Variants of a minibinder against a Lacticaseibacillus rhamnosus metallophosphoesterase family protein

The target is a metallophosphoesterase family protein from Lacticaseibacillus rhamnosus.

Target sequence: MTTIAVFSDIHGNLAALEAVYADAIQHGSGAYWFLGDLFGPGPDVQPLWEELQTINPTIKIRGNWEDFLVTTWSGKDRLSTTQKKIEAYILNHLHDPAKICATLASWPLHQEVTVNGVQIGLSHHLPANNSGIRSQSVLKVPHYRHYSVDPVVPLTWPSMPTFTIPQCVMST

Starting binder sequence: MDPEIKARMTAKLAEYQSKGLPLPPALSAFRLQAPALDKMLERAEKLKDPEDRALFVSALEEQIAGALPVWRKFLESVQ

Structure prediction before any mutation:
């Protein structure tokens, strides 16, 4: 079975995305799942979008920053906070913000896949993340390499996808 | 506090790498995080608009501040 590179929380950092991709290639990854937060608060914009298209993940989940951009683009509100200024910067530096925002809006917030008979739910956030409640029942999960460059995101067993789905994944 | 904790994480990463040990998750993430944050700072400092520079340097400082407790917790766990 090929290794799946699971990555998220790039946060506007092209160097981070390039490093993740290079590391995944060096470790023989043959499939890519992106779990959201490509943009912001870092300053990389269009080259970051283009690198994601090069990687071409087969799963793309919308994160918080994708929601922020889509909401701001659709409303076109005047910005009054640091985050809104970063959102405006990003939207103004995209080559085609209308097309890209439509693409981001098409990414699901949650997606279920079946791998080797195991149903895995994927999301950017944990829908029921309480200490001591999480099940460790996903023992047949394929080999994964998880990449998150946001140090605030907990690095528990072993990726956000498995942590997100232990209550929702039942073996068939 | 900031430079000391990053330096201790760098030293611990180098220790694990030199011994061929599997990286714990905190070090595996740090291996990619630290160079990426350095490059993001270089990118932000090269922005032409001074308001854009201030905006993104502030965002980076917040991201780094959020990382320090995570790194410190790991360093305490391996003493």
């Amino acid at each position: 079975m090929t290794t799946i590179a699971v990555f998220s929380d790039i946060h506007g950092n092209l160097a981070a995305l390039e490093a993740v991709y290079a590391d995944a290639i060096q470790h023989g990854s043959g499939a890519y799942w992106f779990l959201g937060d490509l943009f912001g608060p870092g300053p990389d914009v269009q080259p970051l979008w283009e690198e994601l298209q090069t990687i071409n993940p087969t799963i793309k989940i919308r994160g918080n920053w994708e929601d922020f951009l889509v909401t701001t683009w659709s409303g076109k509100d005047r910005l009054s906070t640091t985050q809104k200024k970063i959102e405006a910067y990003i939207l103004n530096h995209l080559h085609d913000p209308a097309k890209i925002c439509a693409t981001l809006a098409s990414w699901p917030l949650h997606q279920e896949v079946t791998v080797n008979g195991v149903q895995i739910g994927l999301s950017h956030h944990l829908p029921a993340n309480n200490s001591g409640i999480r099940s460790q029942s996903v023992l047949k999960v394929p080999h994964y390499r998880h990449y998150s460059v946001d140090p605030v995101v907990p690095l528990t067993w072993p990726s956000m996808p498995t942590f997100t789905i232990p209550q929702c994944v039942m073996s068939t | 506090m900031d430079p000391e904790i990053k330096a201790r994480m760098t030293a611990k990463l180098a220790e694990y790498q030199s011994k061929g040990l599997p990286l714990p998750p905190a070090l595996s993430a740090f291996r990619l995080q630290a160079p990426a944050l350095d490059k993001m700072l270089e990118r932000a400092e090269k922005l032409k608009d001074p308001e854009d520079r201030a905006l993104f340097v502030s965002a980076l400082e917040e991201q780094i501040a959020g990382a320090l407790p995570v790194w410190r917790k790991f360093l305490e766990s391996v003493q």

All structures and changes in binding described here are computed predictions, not measurements.

The first mutant combines Ser28Asp and Ala29Val in the binder's second helix. Ser28 has no stable contact with the target, and Ala29 only grazes target Ser148 and Leu155. Predicted affinity is higher, and this becomes the working design. Asp28 forms a salt bridge with target Arg145, Val29 finds no lasting partner, and binder Leu32 and Ala36 gain packing against target Asp23 and Ala15, respectively. Either the charge pairing or the closer seating of the helix may help, but neither swap can be credited alone.

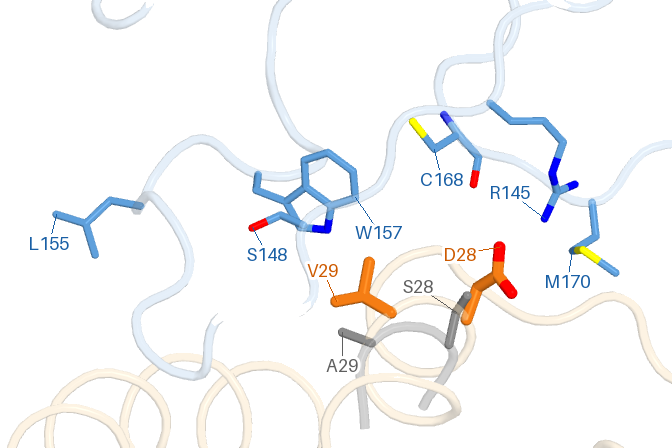
Ser28Asp and Ala29Val near target Arg145, Ser148 and Leu155, with old side chains in gray, new ones in orange and target residues in blue. Here and below, any dashes link polar atoms that lie close in one sampled model; the text counts only contacts that most of the models share.

Ala36Met and Arg43His alter the same helix. Ala36 rests against target Ala15 and Ala16 and makes a backbone hydrogen bond to Asn13, while Arg43 pairs with target Asp44. The modelled interface deteriorates sharply. The binder can no longer be placed reliably, so its new contacts are unknown. Methionine may be too large for so close an approach, and the shorter, mostly neutral histidine is probably a poor partner for aspartate.

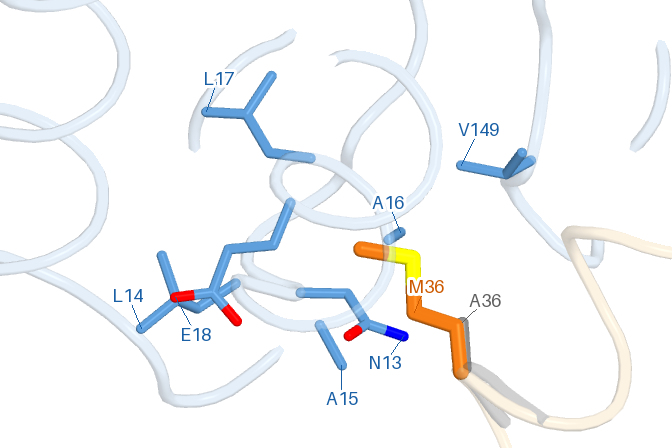
Ala36Met laid onto the working design's pose, beside target Asn13, Ala15 and Ala16.

In the third helix, Leu55Met replaces a side chain lying against target Thr82, Lys85 and Ile86. Predicted affinity is essentially unchanged, and the working design keeps leucine. The binder shifts, with Met55 touching Lys85 and Ile86 but not Thr82. This patch appears to accept either hydrophobic residue.

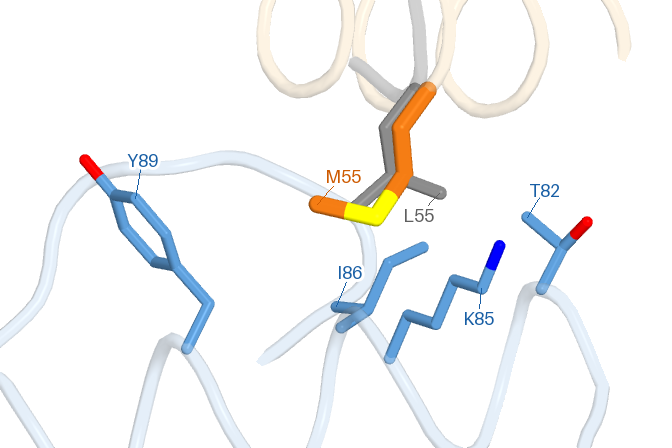
Leu55Met beside target Thr82, Lys85, Ile86 and Tyr89.

Phe56Met removes a ring that spans the target's Pro41, Gly42 and Pro43 loop and its helical residues Ile86 and Tyr89. Predicted affinity is lower, so the swap is dropped. In a shifted pose, Met56 loses Pro41 but retains the other partners. The lost contact need not be the cause, since a flexible, unbranched chain may simply settle less firmly on this surface.

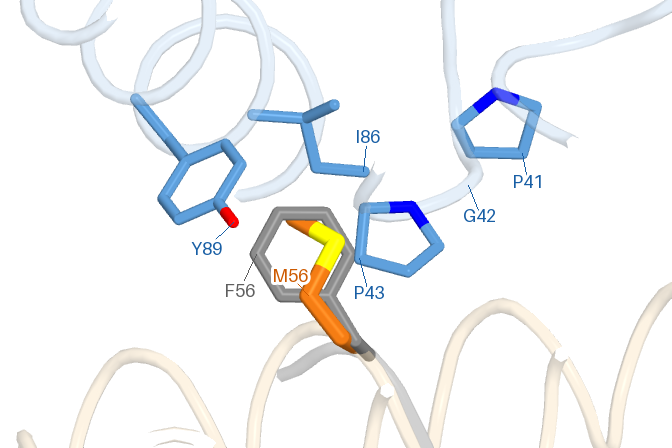
Phe56Met among target Pro41, Gly42, Pro43, Ile86 and Tyr89.

Farther along the third helix, Val70Thr changes a residue that touches target Val152 in the starting binder but has no consistent partner in the working design. The modelled interface is about as good as before, and valine stays. Although the pose moves, Thr70 also stays free of the target, which probably explains why its hydroxyl matters little.

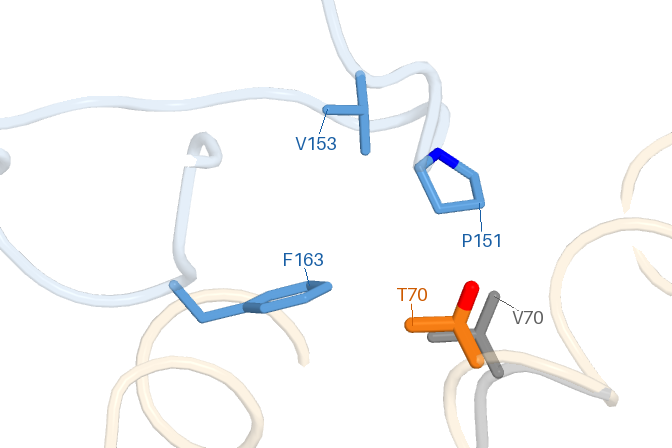
Val70Thr with target Pro151, Val153 and Phe163.

The next mutant pairs Arg31Lys with Lys39His in the second helix. Arg31 forms a salt bridge with target Asp23 while lying near the like-charged Arg145, and Lys39 leans on target Ala15. Predicted affinity is far lower, and both swaps are discarded. No dependable pose emerges. Lysine keeps the charge but may lack the reach and hydrogen-bonding geometry of arginine, or the histidine ring may fit poorly beside Ala15.

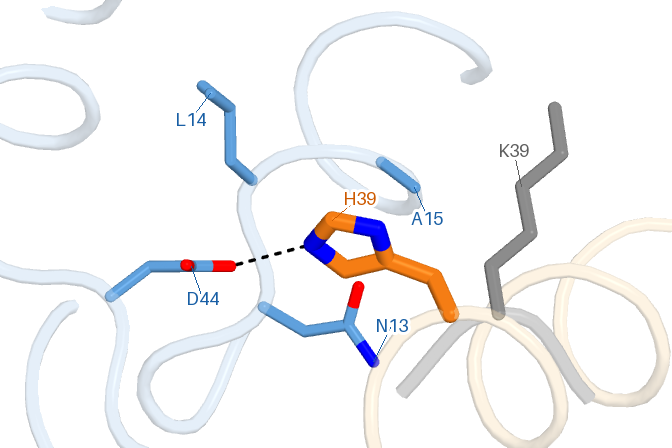
Lys39His near target Asn13, Ala15 and Asp44.

Met40Glu and Ala59Trp approach one target loop from the second and third helices. Met40 contacts target Asn13, Gly42 and Pro43, and Ala59 sits against target Pro41. The modelled interface deteriorates greatly. The binder adopts a different pose, in which Trp59 meets target Pro41, Thr82, Gln83 and Ile86, while Glu40 merely brushes Asn13 and Asp150. The bulky indole may force the rearrangement, and a carboxylate may be costly to bury where methionine lay.

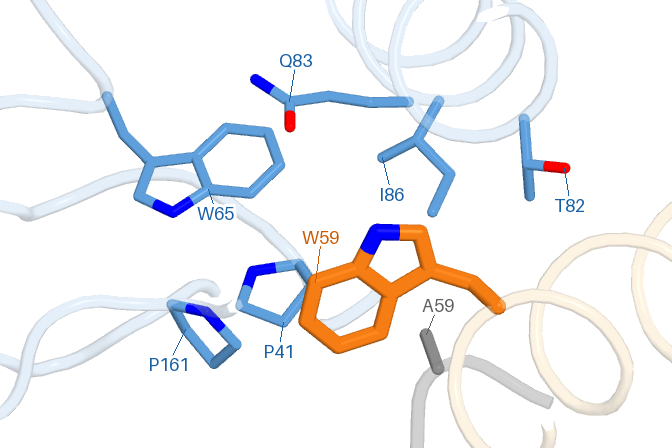
Ala59Trp among target Pro41, Thr82, Gln83 and Ile86.

Another mutant carries Ala59Met and Gln63Met, both in the third helix. Ala59 rests on target Pro41, and Gln63 lightly touches target His11, Pro41 and Gly42. The result is lower predicted affinity, and the working design stands. Both methionines reach Pro41, with Met59 adding target Ile86 and Met63 adding Pro151. The extra packing does not explain the loss. Position 59 may need to stay small, or position 63 polar.

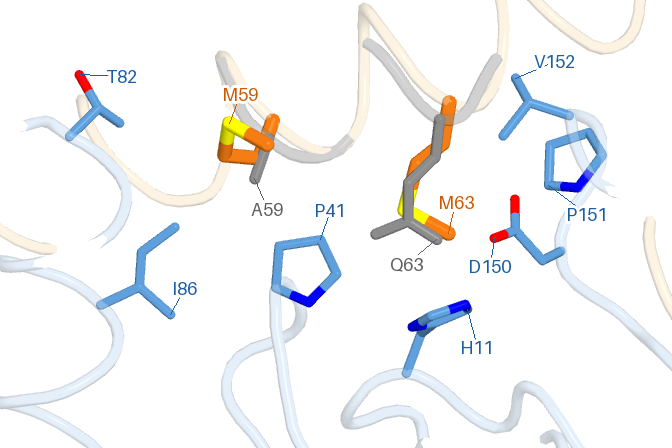
Ala59Met and Gln63Met near target His11, Pro41, Ile86 and Pro151.

Leu60Ser puts a small polar residue at a third-helix position that has no persistent contact with the target. The modelled interface improves, and the swap joins Ser28Asp and Ala29Val in the working design. Ser60 does not engage the target either, so direct contacts offer no explanation. The pose shifts, however, and binder Gln63 now lies against target Pro41 and hydrogen bonds to the backbone of His11. The smaller residue may act indirectly, by letting the helices settle differently.

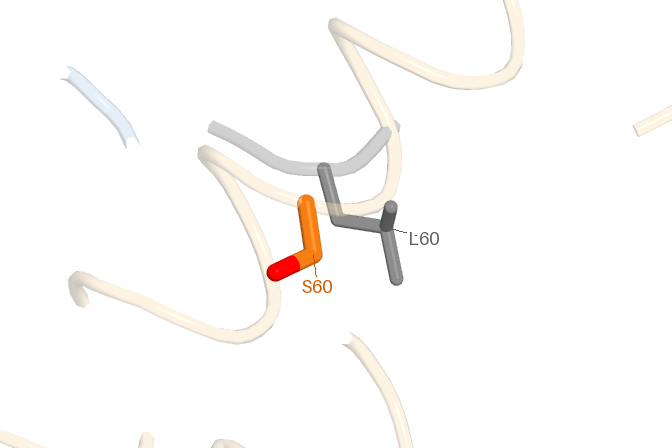
Leu60Ser, with no target residue near enough to be drawn.

In a binder loop, Leu47Ile changes a residue that just reaches target Pro43 and Tyr89. Predicted affinity holds level, and the swap is not kept. Ile47 makes the same marginal contacts, suggesting that the position of the side-chain branch matters little here.

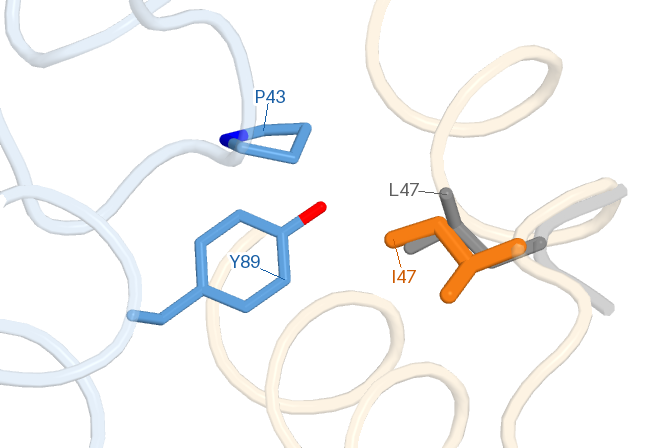
Leu47Ile beside target Pro43 and Tyr89.

Asp28Ile and Phe56Ile are tested together. Asp28 pairs with target Arg145, and Phe56 covers the target's Pro41 to Pro43 loop, Ile86 and Tyr89. There is little change in predicted affinity, and neither swap is carried forward. The salt bridge disappears, Ile56 keeps only Pro43 and Tyr89, and binder Gln63 leaves Pro41. Meanwhile, binder Leu32, Ala44 and Leu47 gain packing with target Val20, Pro43 and Tyr89, respectively. These gains may offset the losses, and neither the salt bridge nor the ring appears indispensable.

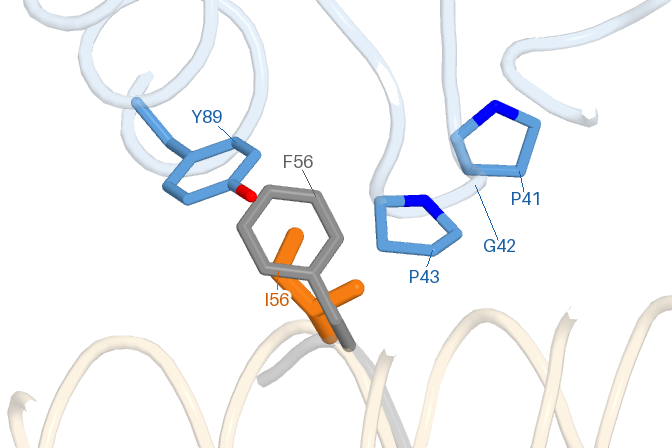
Phe56Ile near target Pro41, Gly42, Pro43 and Tyr89, with the old binder laid onto the new pose.

Leu37Phe and Leu47Trp introduce aromatic rings into the second helix and the loop. Leu37 skims target Asn13, as Leu47 does Pro43 and Tyr89. The modelled interface deteriorates, so both leucines remain. Phe37 is still peripheral, whereas Trp47 lies against Pro43 and Tyr89 and hydrogen bonds to the tyrosine. Binder Phe56 loses its contact with target Pro41. Tryptophan may disturb the neighbouring packing, although a cost from Phe37 cannot be excluded.

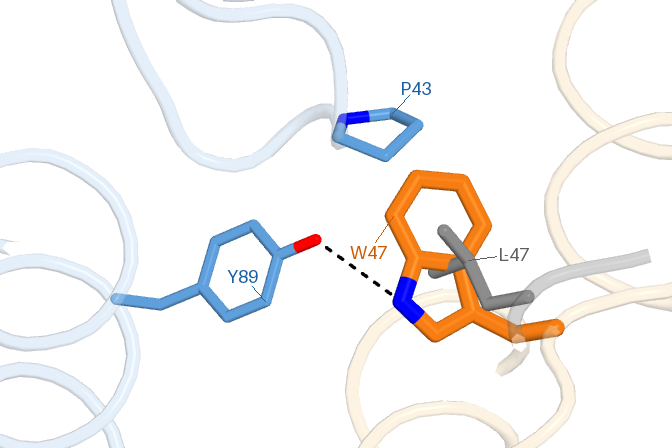
Leu47Trp beside target Pro43 and Tyr89.

Leu47Arg comes with Phe56Leu. Leu47 lies at the rim of the target patch around Pro43 and Tyr89, which Phe56 covers along with Pro41, Gly42 and Ile86. Predicted affinity is about the same, and the working design is retained. Arg47 hydrogen bonds to Tyr89 and the backbone of Pro43, Leu56 touches only Pro43 and Tyr89, and binder Ala44 gains contact with Pro43. The added interactions plausibly make up for the smaller footprint of leucine.

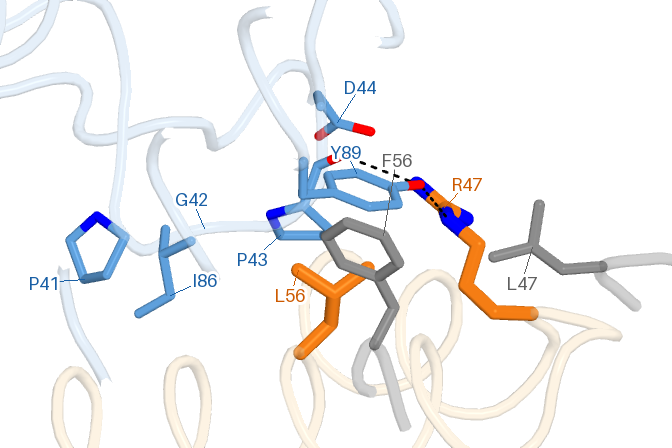
Leu47Arg and Phe56Leu among target Pro41, Pro43, Ile86 and Tyr89.

Met40Gln places an amide where methionine now lies against target Asn13 and Pro43. The modelled interface neither improves nor deteriorates appreciably, and methionine is kept. Gln40 preserves that packing and adds a hydrogen bond to Asn13, which may just repay the cost of removing water from the amide.

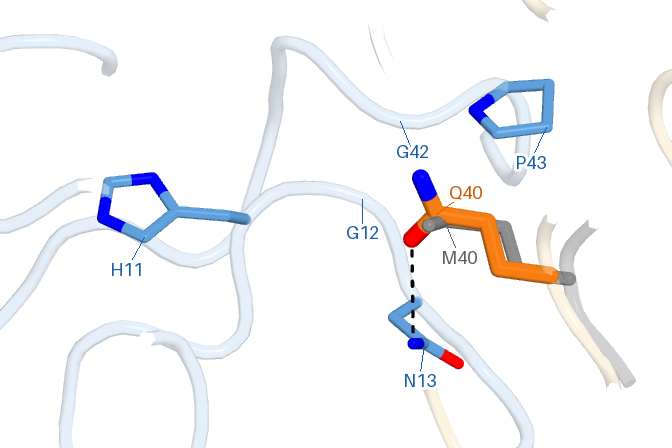
Met40Gln near target Asn13, Gly42 and Pro43.

Leu32Ala and Val70Arg alter the second and third helices. Leu32 fits against target Ala19, Asp23 and Tyr147, while Val70 makes only glancing contact with target Pro151. Predicted affinity is lower for this mutant. The pose shifts, Ala32 scarcely reaches Ala19, and Arg70 has no stable partner. Loss of the leucine's packing is the likelier cause, though the swaps are not tested separately.

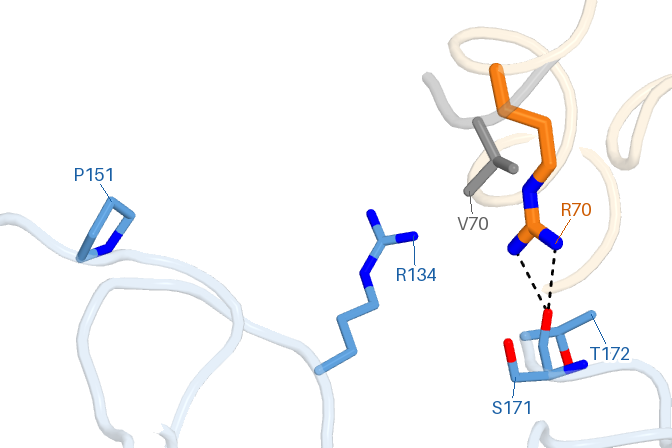
Val70Arg with target Arg134, Pro151, Ser171 and Thr172.

The best design overall carries Ser28Asp, Ala29Val and Leu60Ser. Its predicted affinity is far higher than that of the starting binder, and its interface is modelled with confidence.

Final binder sequence: MDPEIKARMTAKLAEYQSKGLPLPPALDVFRLQAPALDKMLERAEKLKDPEDRALFVSASEEQIAGALPVWRKFLESVQ

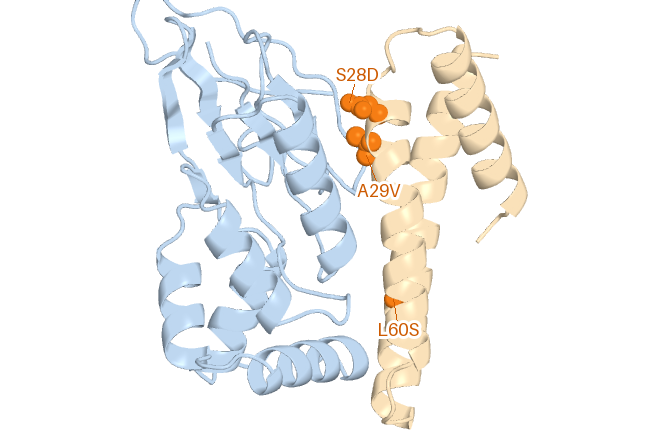
The final complex, with the target in pale blue, the binder in pale orange and the Asp28, Val29 and Ser60 side chains as orange spheres.

Against this target, the predictions favor a binder that presents two helices. In the second helix, Arg31 and Arg43 pair with target Asp23 and Asp44, hydrophobic Leu32 covers Ala19 and Tyr147, and small Ala36 fits close to Asn13, Ala15 and Ala16. Binder Gln33 hydrogen bonds to the backbone of target Val149, and Lys39 rests on Ala15. Position 40 accepts an uncharged methionine or glutamine. Asp28 complements target Arg145 but appears replaceable.

In the third helix, the predictions favor hydrophobic residues at positions 55 and 56, facing the target surface formed by Pro41 to Pro43, Lys85, Ile86 and Tyr89. Phenylalanine at 56 outperforms methionine, while isoleucine and leucine match it in mutants that carry another swap. The preferred design also has alanine at 59, serine at the noncontacting position 60, and glutamine at 63 to meet the backbone of target His11.

The changes to avoid, on the evidence of paired swaps, are added bulk at binder positions 36 and 59, negative charge at 40, truncation of Leu32, aromatic rings at 37 and 47 together, and replacement of the basic residues at 31, 39 and 43. Extra contacts alone do not reliably raise predicted affinity.